The starting design was a 65-residue minibinder that laid two helices against a mostly helical surface of phage tail protein E from Hyphomicrobiales.

Target: MSKPKSATVTLEFPIEEVDGTPLETPITQLTFRRMKAKDALTMEGIDGKTEAGFALYAALAGVEPAVIAELDTDDLTAITEKVAPLMGKSGEAMLRQAMAKAAAEAAKASGETSSSDSDGKPDAP

Starting binder: SEEEEERKAIALAATAYLYNGRPLFMRLLRKAAEEAGLDPDSEEVKKLEKKAFETMIRTVEENIN

Predicted structure:
């Protein structure tokens, strides 16, 4: 039903410094916009998985990646829950497909029998 | 193609999103194992959970060149 255009997350642990430099005003909330096709350009050429993740959230929030790096892990988790619908239909579909495939493989690997309707045969590619 | 580049862009974002959320997704996988009646502290189940997360990553990465 609802497809939010943005999400604002109030930080449980405000950000008071970035890269060791105190902020004049602590950051108490971040507002994330919907992802645009050009946002992937900010992640192109970034080899570190953590750095690519920070670049994504930084682009959506209009801040430097160093700000994202200062987040408490509980706040990062809350943001991750809020960003999923901002990834667009295609992004959500890709994530849903990945979770479904992981669930199917986990069911197959859980030991005794495949959850599929054939004798242990997995989904074909 | 323009469609292929859009799919790559979305896949890059999905991969980044999954890595940002790894602690969350590992916690959700543990909870799912508990609800399925599995022992979440067993090494076999922990290995399945790790493999499930890796499958999530691999699945979205297949959309990147």
């Amino acid at each position: 039903m609802s497809k939010p255009k943005s999400a604002t997350v109030t930080l449980e642990f405000p950000i008071e410094e970035v890269d060791g430099t105190p902020l004049e005003t602590p950051i108490t909330q971040l507002t994330f916009r919907r992802m645009k096709a050009k946002d992937a350009l900010t992640m192109e050429g970034i080899d570190g998985k953590t750095e690519a993740g920070f670049a994504l959230y930084a682009a959506l929030a209009g801040v430097e990646p160093a700000v994202i790096a200062e987040l408490d892990t509980d706040d990062l988790t809350a943001i991750t829950e809020k960003v999923a619908p901002l990834m667009g239909k295609s992004g959500e579909a890709m994530l849903r497909q990945a979770m479904a495939k992981a669930a199917a493989e986990a069911a197959k690997a859980s030991g005794e029998t495949s959850s599929s309707d054939s004798d242990g045969k997995p989904d074909a590619p | 193609s323009e469609e292929e580049e859009e799919r790559k862009a979305i896949a890059l974002a999905a991969t980044a999103y999954l890595y940002n959320g790894r602690p969350l997704f590992m916690r959700l996988l543990r909870k799912a194992a508990e609800e399925a009646g599995l022992d979440p502290d067993s090494e076999e189940v922990k290995k399945l959970e790790k493999k499930a997360f890796e499958t999530m990553i691999r699945t979205v990465e297949e959309n990147i060149n």

On the binder's first helix, Y17 nestled among target Y57, T80, V83, A84 and L95, with L18 and L24 making contact nearby. The second helix followed the target from M94 to E105. All structures and binding effects here were predicted from computer models, not measured. Each design was made from the template, the best binder up to that point.

## Design 1: I10->E and A16->H

This variant was predicted to bind less strongly than the template. E10 hydrogen-bonded to target S90 but gave up isoleucine's contact with M94, while H16 traded target L56 for G53. Losing those greasy contacts may have outweighed the new bond.

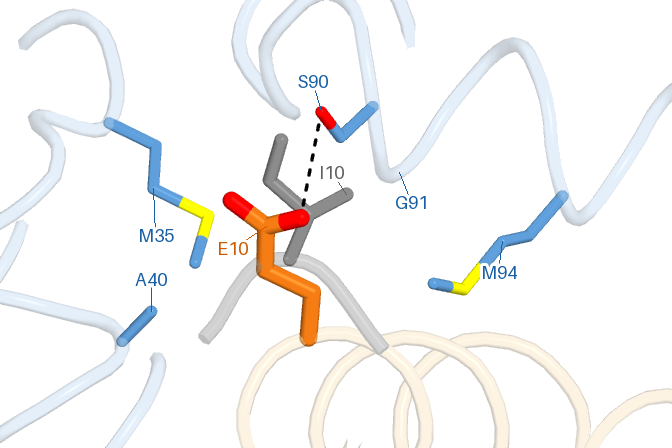
I10->E near target M35, S90 and M94, with the old side chain gray, the new one orange and target residues blue. Here and below, any dashes link polar atoms that lie close in one sampled model; only those that persist from model to model count as bonds in the text.

## Design 2: L24->K

Next to the template, L24->K bound far worse in the prediction. Leucine had rested against target T77 and T80, and the lysine variant could not be placed reliably. A charged, flexible side chain probably suited those threonines poorly.

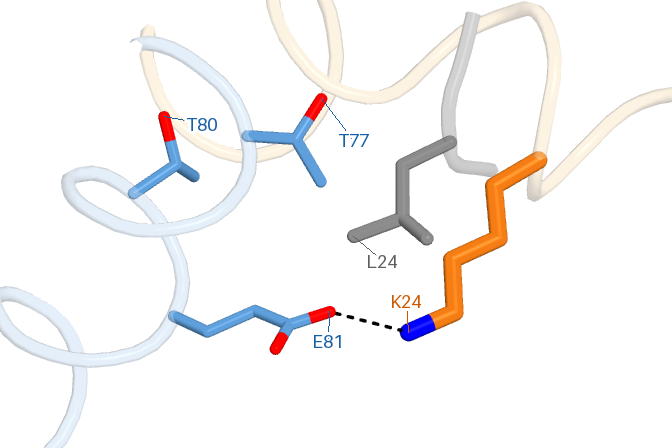
L24->K with target T77, T80 and E81.

## Design 3: E6->L and A9->G

Predicted affinity improved greatly, and both swaps entered the template. E6 had lacked a steady partner, whereas L6 met target A37 and L41. Position 9 only grazed the target before and after. The new hydrophobic contact is the likelier cause, though the swaps were not separated.

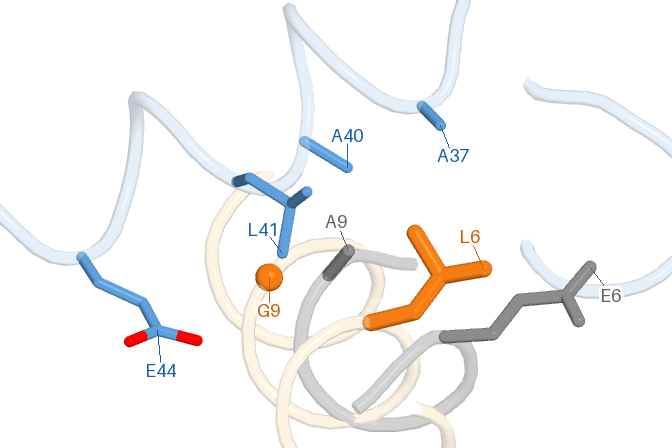
E6->L and A9->G with target A37, A40, L41 and E44.

## Design 4: L6->F and V60->R

These swaps yielded a much looser predicted binder, with no dependable placement. Phenylalanine may have been too bulky for leucine's spot by target A37 and L41, or arginine unwelcome where valine had brushed target M94 and A98.

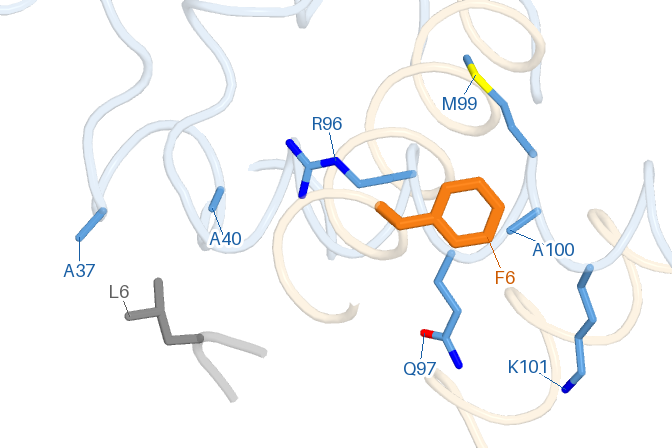
L6->F laid onto the earlier design's pose, with target residues including A37 and A40.

## Design 5: Y17->F and T55->I

Modelled binding was weaker than the template's. Both residues kept their neighbors but shed a hydroxyl, removing hydrogen bonds from Y17 to the target's T80 backbone and from T55 to target E105. Binder R58 also lost its salt bridge to E105. Any of these polar losses could have mattered.

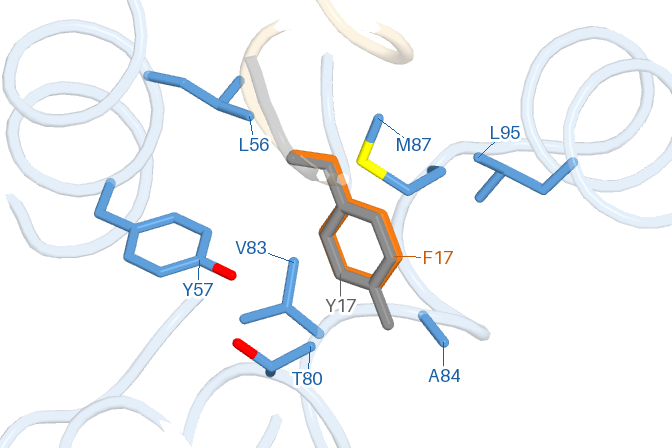
Y17->F among target Y57, T80, V83, A84, M87 and L95.

## Design 6: L24->V and L48->I

Compared with the template, this pair was predicted to bind far worse. The shorter V24 kept target T77 and T80 but no longer reached E81. I48 added target A106 to its contact with A109, while binder L6 lost target L41. These modest shifts don't fully explain so large a drop.

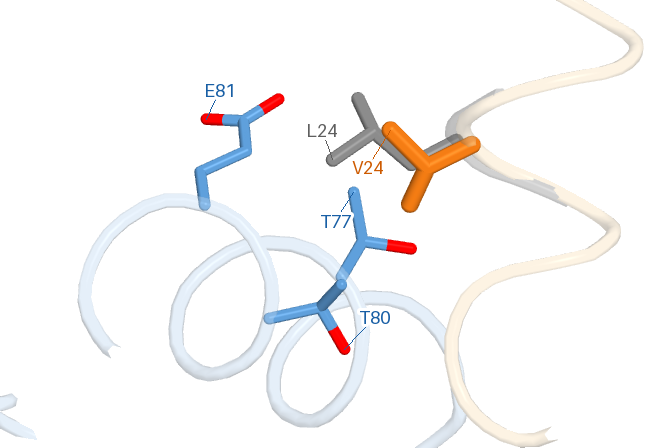
L24->V with target T77, T80 and E81.

## Design 7: Y17->H and F25->Y

Computed affinity rose, and both swaps were carried forward. H17 kept most of tyrosine's hydrophobic neighbors and hydrogen-bonded to target Y57 instead of the T80 backbone. Y25 sat more lightly on target T80 and M99 than phenylalanine had, while binder L28 picked up M99. A smaller ring that still formed a hydrogen bond may have suited the pocket, but the credit cannot be divided.

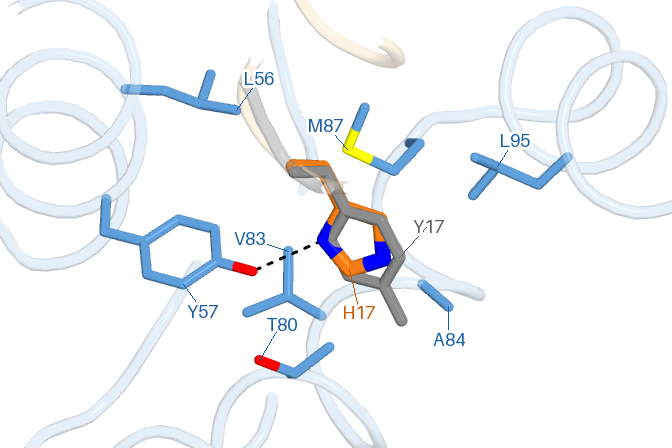
Y17->H among target Y57, T80, V83, A84, M87 and L95.

## Design 8: L18->R

This swap produced a far looser binder in the model. Leucine had leaned on target L95, and with arginine no trustworthy arrangement emerged. Burying a charge against that greasy residue was probably costly.

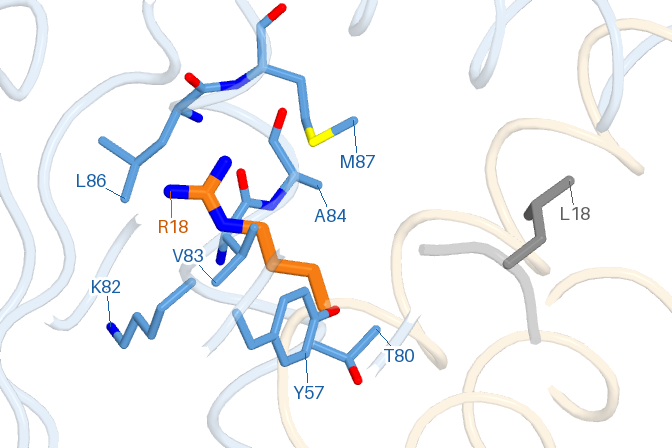
L18->R laid onto the earlier design's pose, with target residues including Y57, T80 and M87.

## Design 9: K8->Q and A14->E

The variant was expected to bind much less strongly, and its position on the target was uncertain. Q8 removed a positive charge beside target E44, while E14 put an acid where alanine had skimmed the hydrophobic target M87 and L95. Either could have hurt.

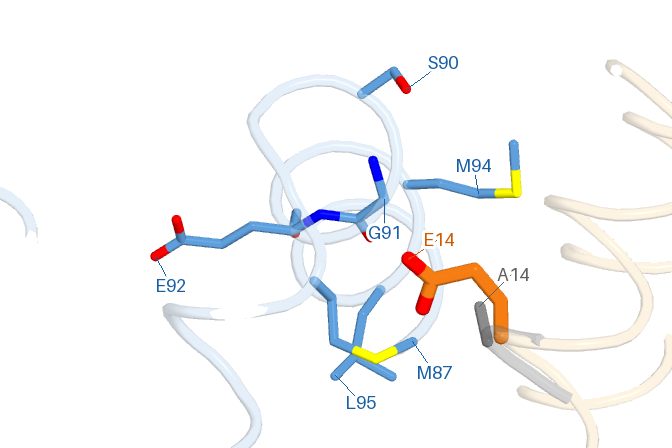
A14->E with target M87, G91, M94 and L95.

## Design 10: G21->T

Against the template, G21->T bound worse in the prediction. Threonine pressed on target T80, which glycine had only grazed, and binder R27 gained a salt bridge to target D74. However, binder L24 shifted from T80 to T77 and L28 lost target M99, suggesting that the added bulk displaced useful contacts.

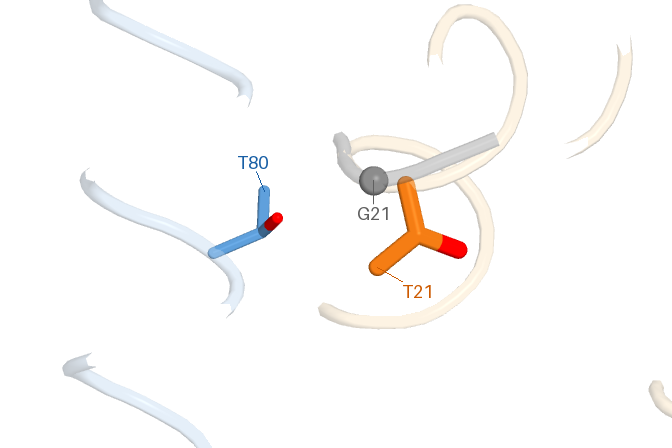
G21->T beside target T80.

## Design 11: E5->R and G9->A

Predicted affinity was about unchanged, so the template stayed. R5 turned a like-charge pairing with target E44 into a salt bridge, and A9 settled against target A40 and L41. Binder K8 lost its contact with E44, perhaps offsetting those gains.

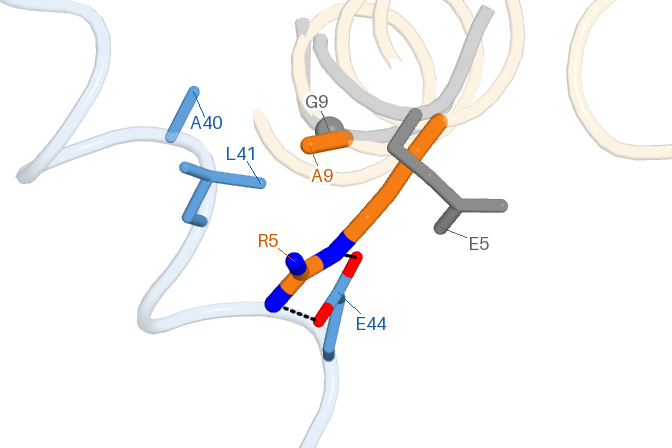
G9->A and E5->R with target A40, L41 and E44.

## Design 12: A52->L

This swap gave a tighter predicted binder and joined the template. The binder's alanine had hardly reached target A102, but leucine spanned A102, E105 and A106, probably filling spare room along that helix. Elsewhere, binder T55 lost A102, and the backbone of binder A36 gained a hydrogen bond to target S110.

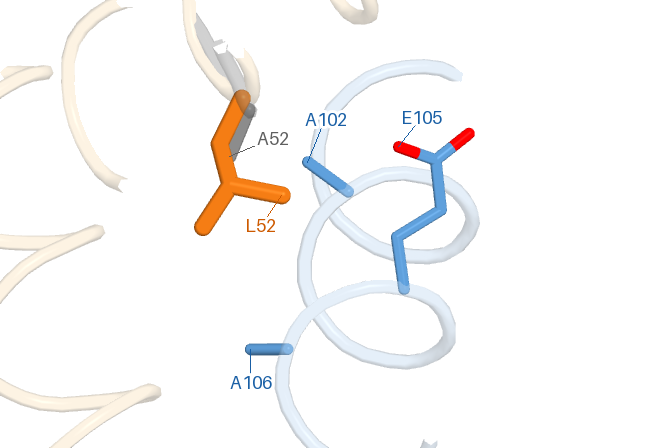
A52->L against target A102, E105 and A106.

## Design 13: K51->R

Modelled binding was about as strong as the template's, and the swap was not kept. Lysine had no steady partner, and arginine only brushed target E105, without forming a salt bridge. Binder T55 meanwhile stopped nestling against E105.

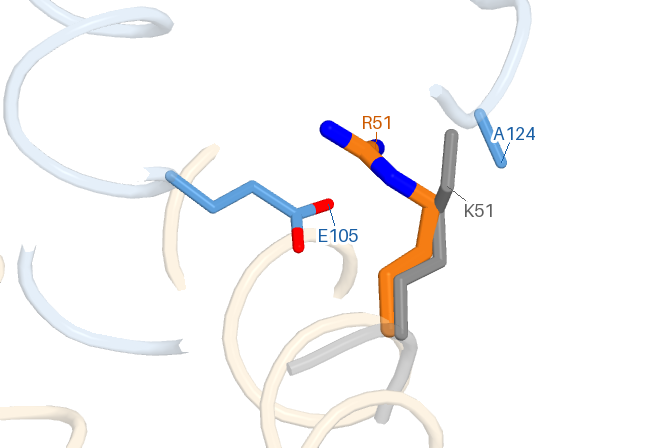
K51->R with target E105 and A124.

## Design 14: N63->F

N63->F and the template were predicted to bind about equally well. Phenylalanine kept asparagine's contact with target M94 and added Q97. Near the binder's end, the extra surface apparently counted for little, and it was not adopted.

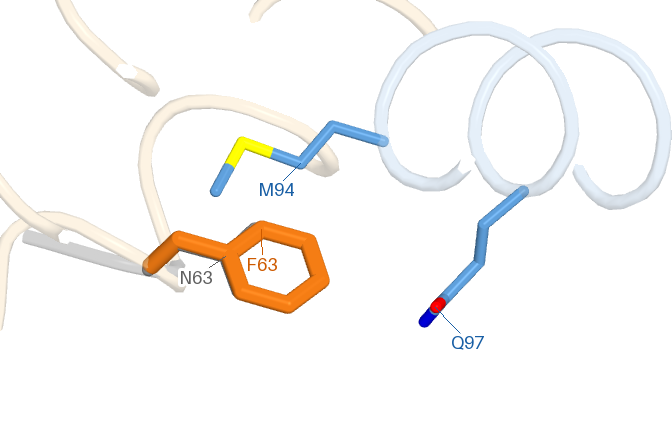
N63->F with target M94 and Q97.

## Design 15: K8->R and N63->F

Computed affinity held roughly level, leaving the template in place. R8 preserved lysine's salt bridge to target E44, and F63 again met target M94 and Q97. Since N63->F alone had been neutral, either positive residue seemed to serve at position 8.

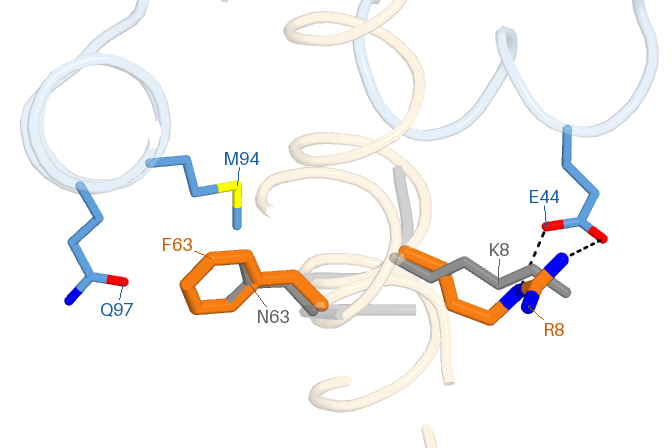
N63->F and K8->R with target E44, M94 and Q97.

## Design 16: E5->R and A14->V

The pair yielded a binder predicted to roughly match the template, and neither swap was kept. R5 touched target L41, this time with no salt bridge to E44. V14 fitted against target M87, G91, M94 and L95 more fully than alanine had, but binder V60 lost M94, possibly cancelling the benefit.

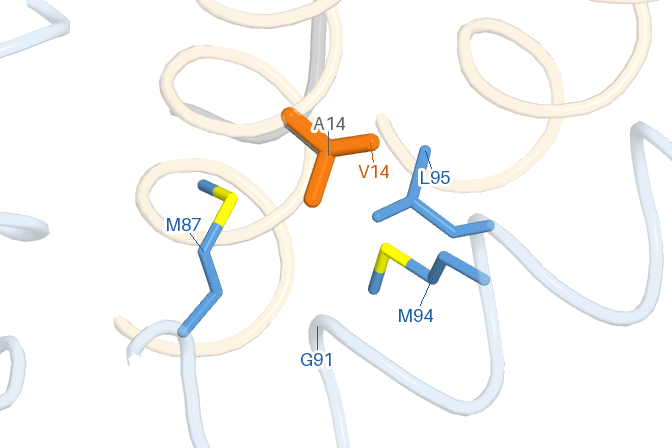
A14->V among target M87, G91, M94 and L95.

## Design 17: L18->H

Predicted binding was far weaker than the template's, and the model found no convincing fit. Like arginine, histidine brought polar nitrogens to the spot where leucine had met target L95, reinforcing the inference that this position needed a hydrophobic side chain.

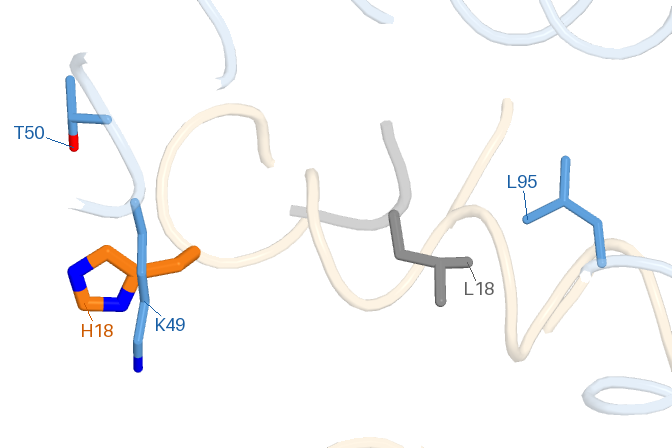
L18->H laid onto the earlier design's pose, with target K49, T50 and L95.

## Design 18: Y19->E and L24->F

Relative to the template, this variant bound worse in the prediction. E19 stayed against target K49 without forming a salt bridge, though binder E61 gained one there. F24 added target T77 to leucine's contacts with T80 and E81. The contacts don't explain the decline.

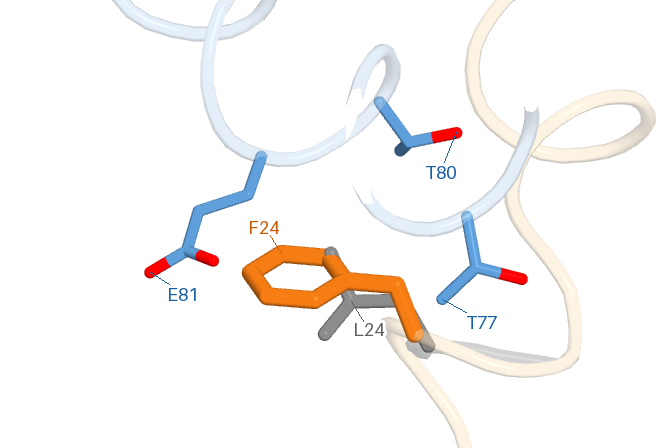
L24->F with target T77, T80 and E81.

## What the target wants

The best binder was design 12, which carried E6->L, A9->G, Y17->H, F25->Y and A52->L and was predicted to bind far better than the start.

Final binder: SEEEELRKGIALAATAHLYNGRPLYMRLLRKAAEEAGLDPDSEEVKKLEKKLFETMIRTVEENIN

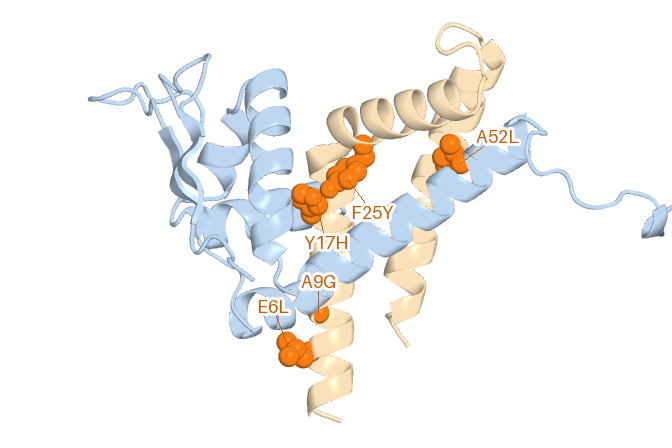
The final complex, with the target pale blue, the binder pale orange and side chains that differ from the start as orange spheres.

The predictions favor leucines spread along the interface: binder L6 on target A37 and L41, L18 on target L95, L24 by target T80 and E81, and L52 along target A102 to A106. The evidence is clearest at 18, 24 and 52, which were each swapped alone.

They also favor a hydrogen-bonding ring at binder position 17, with histidine doing best when paired with Y25. Binder T55 and R58 supplied polar partners for target E105, and either lysine or arginine at 8 suited target E44, though the value of these contacts was never isolated.

The predictions argue against polar or charged replacements for binder L18, lysine at 24 and threonine in place of G21. Less certainly, they discourage acids at 10 and 14, beside the target's methionine-rich patch. Extra contacts alone were not enough, as larger side chains at binder positions 51 and 63 left predicted binding about where it was.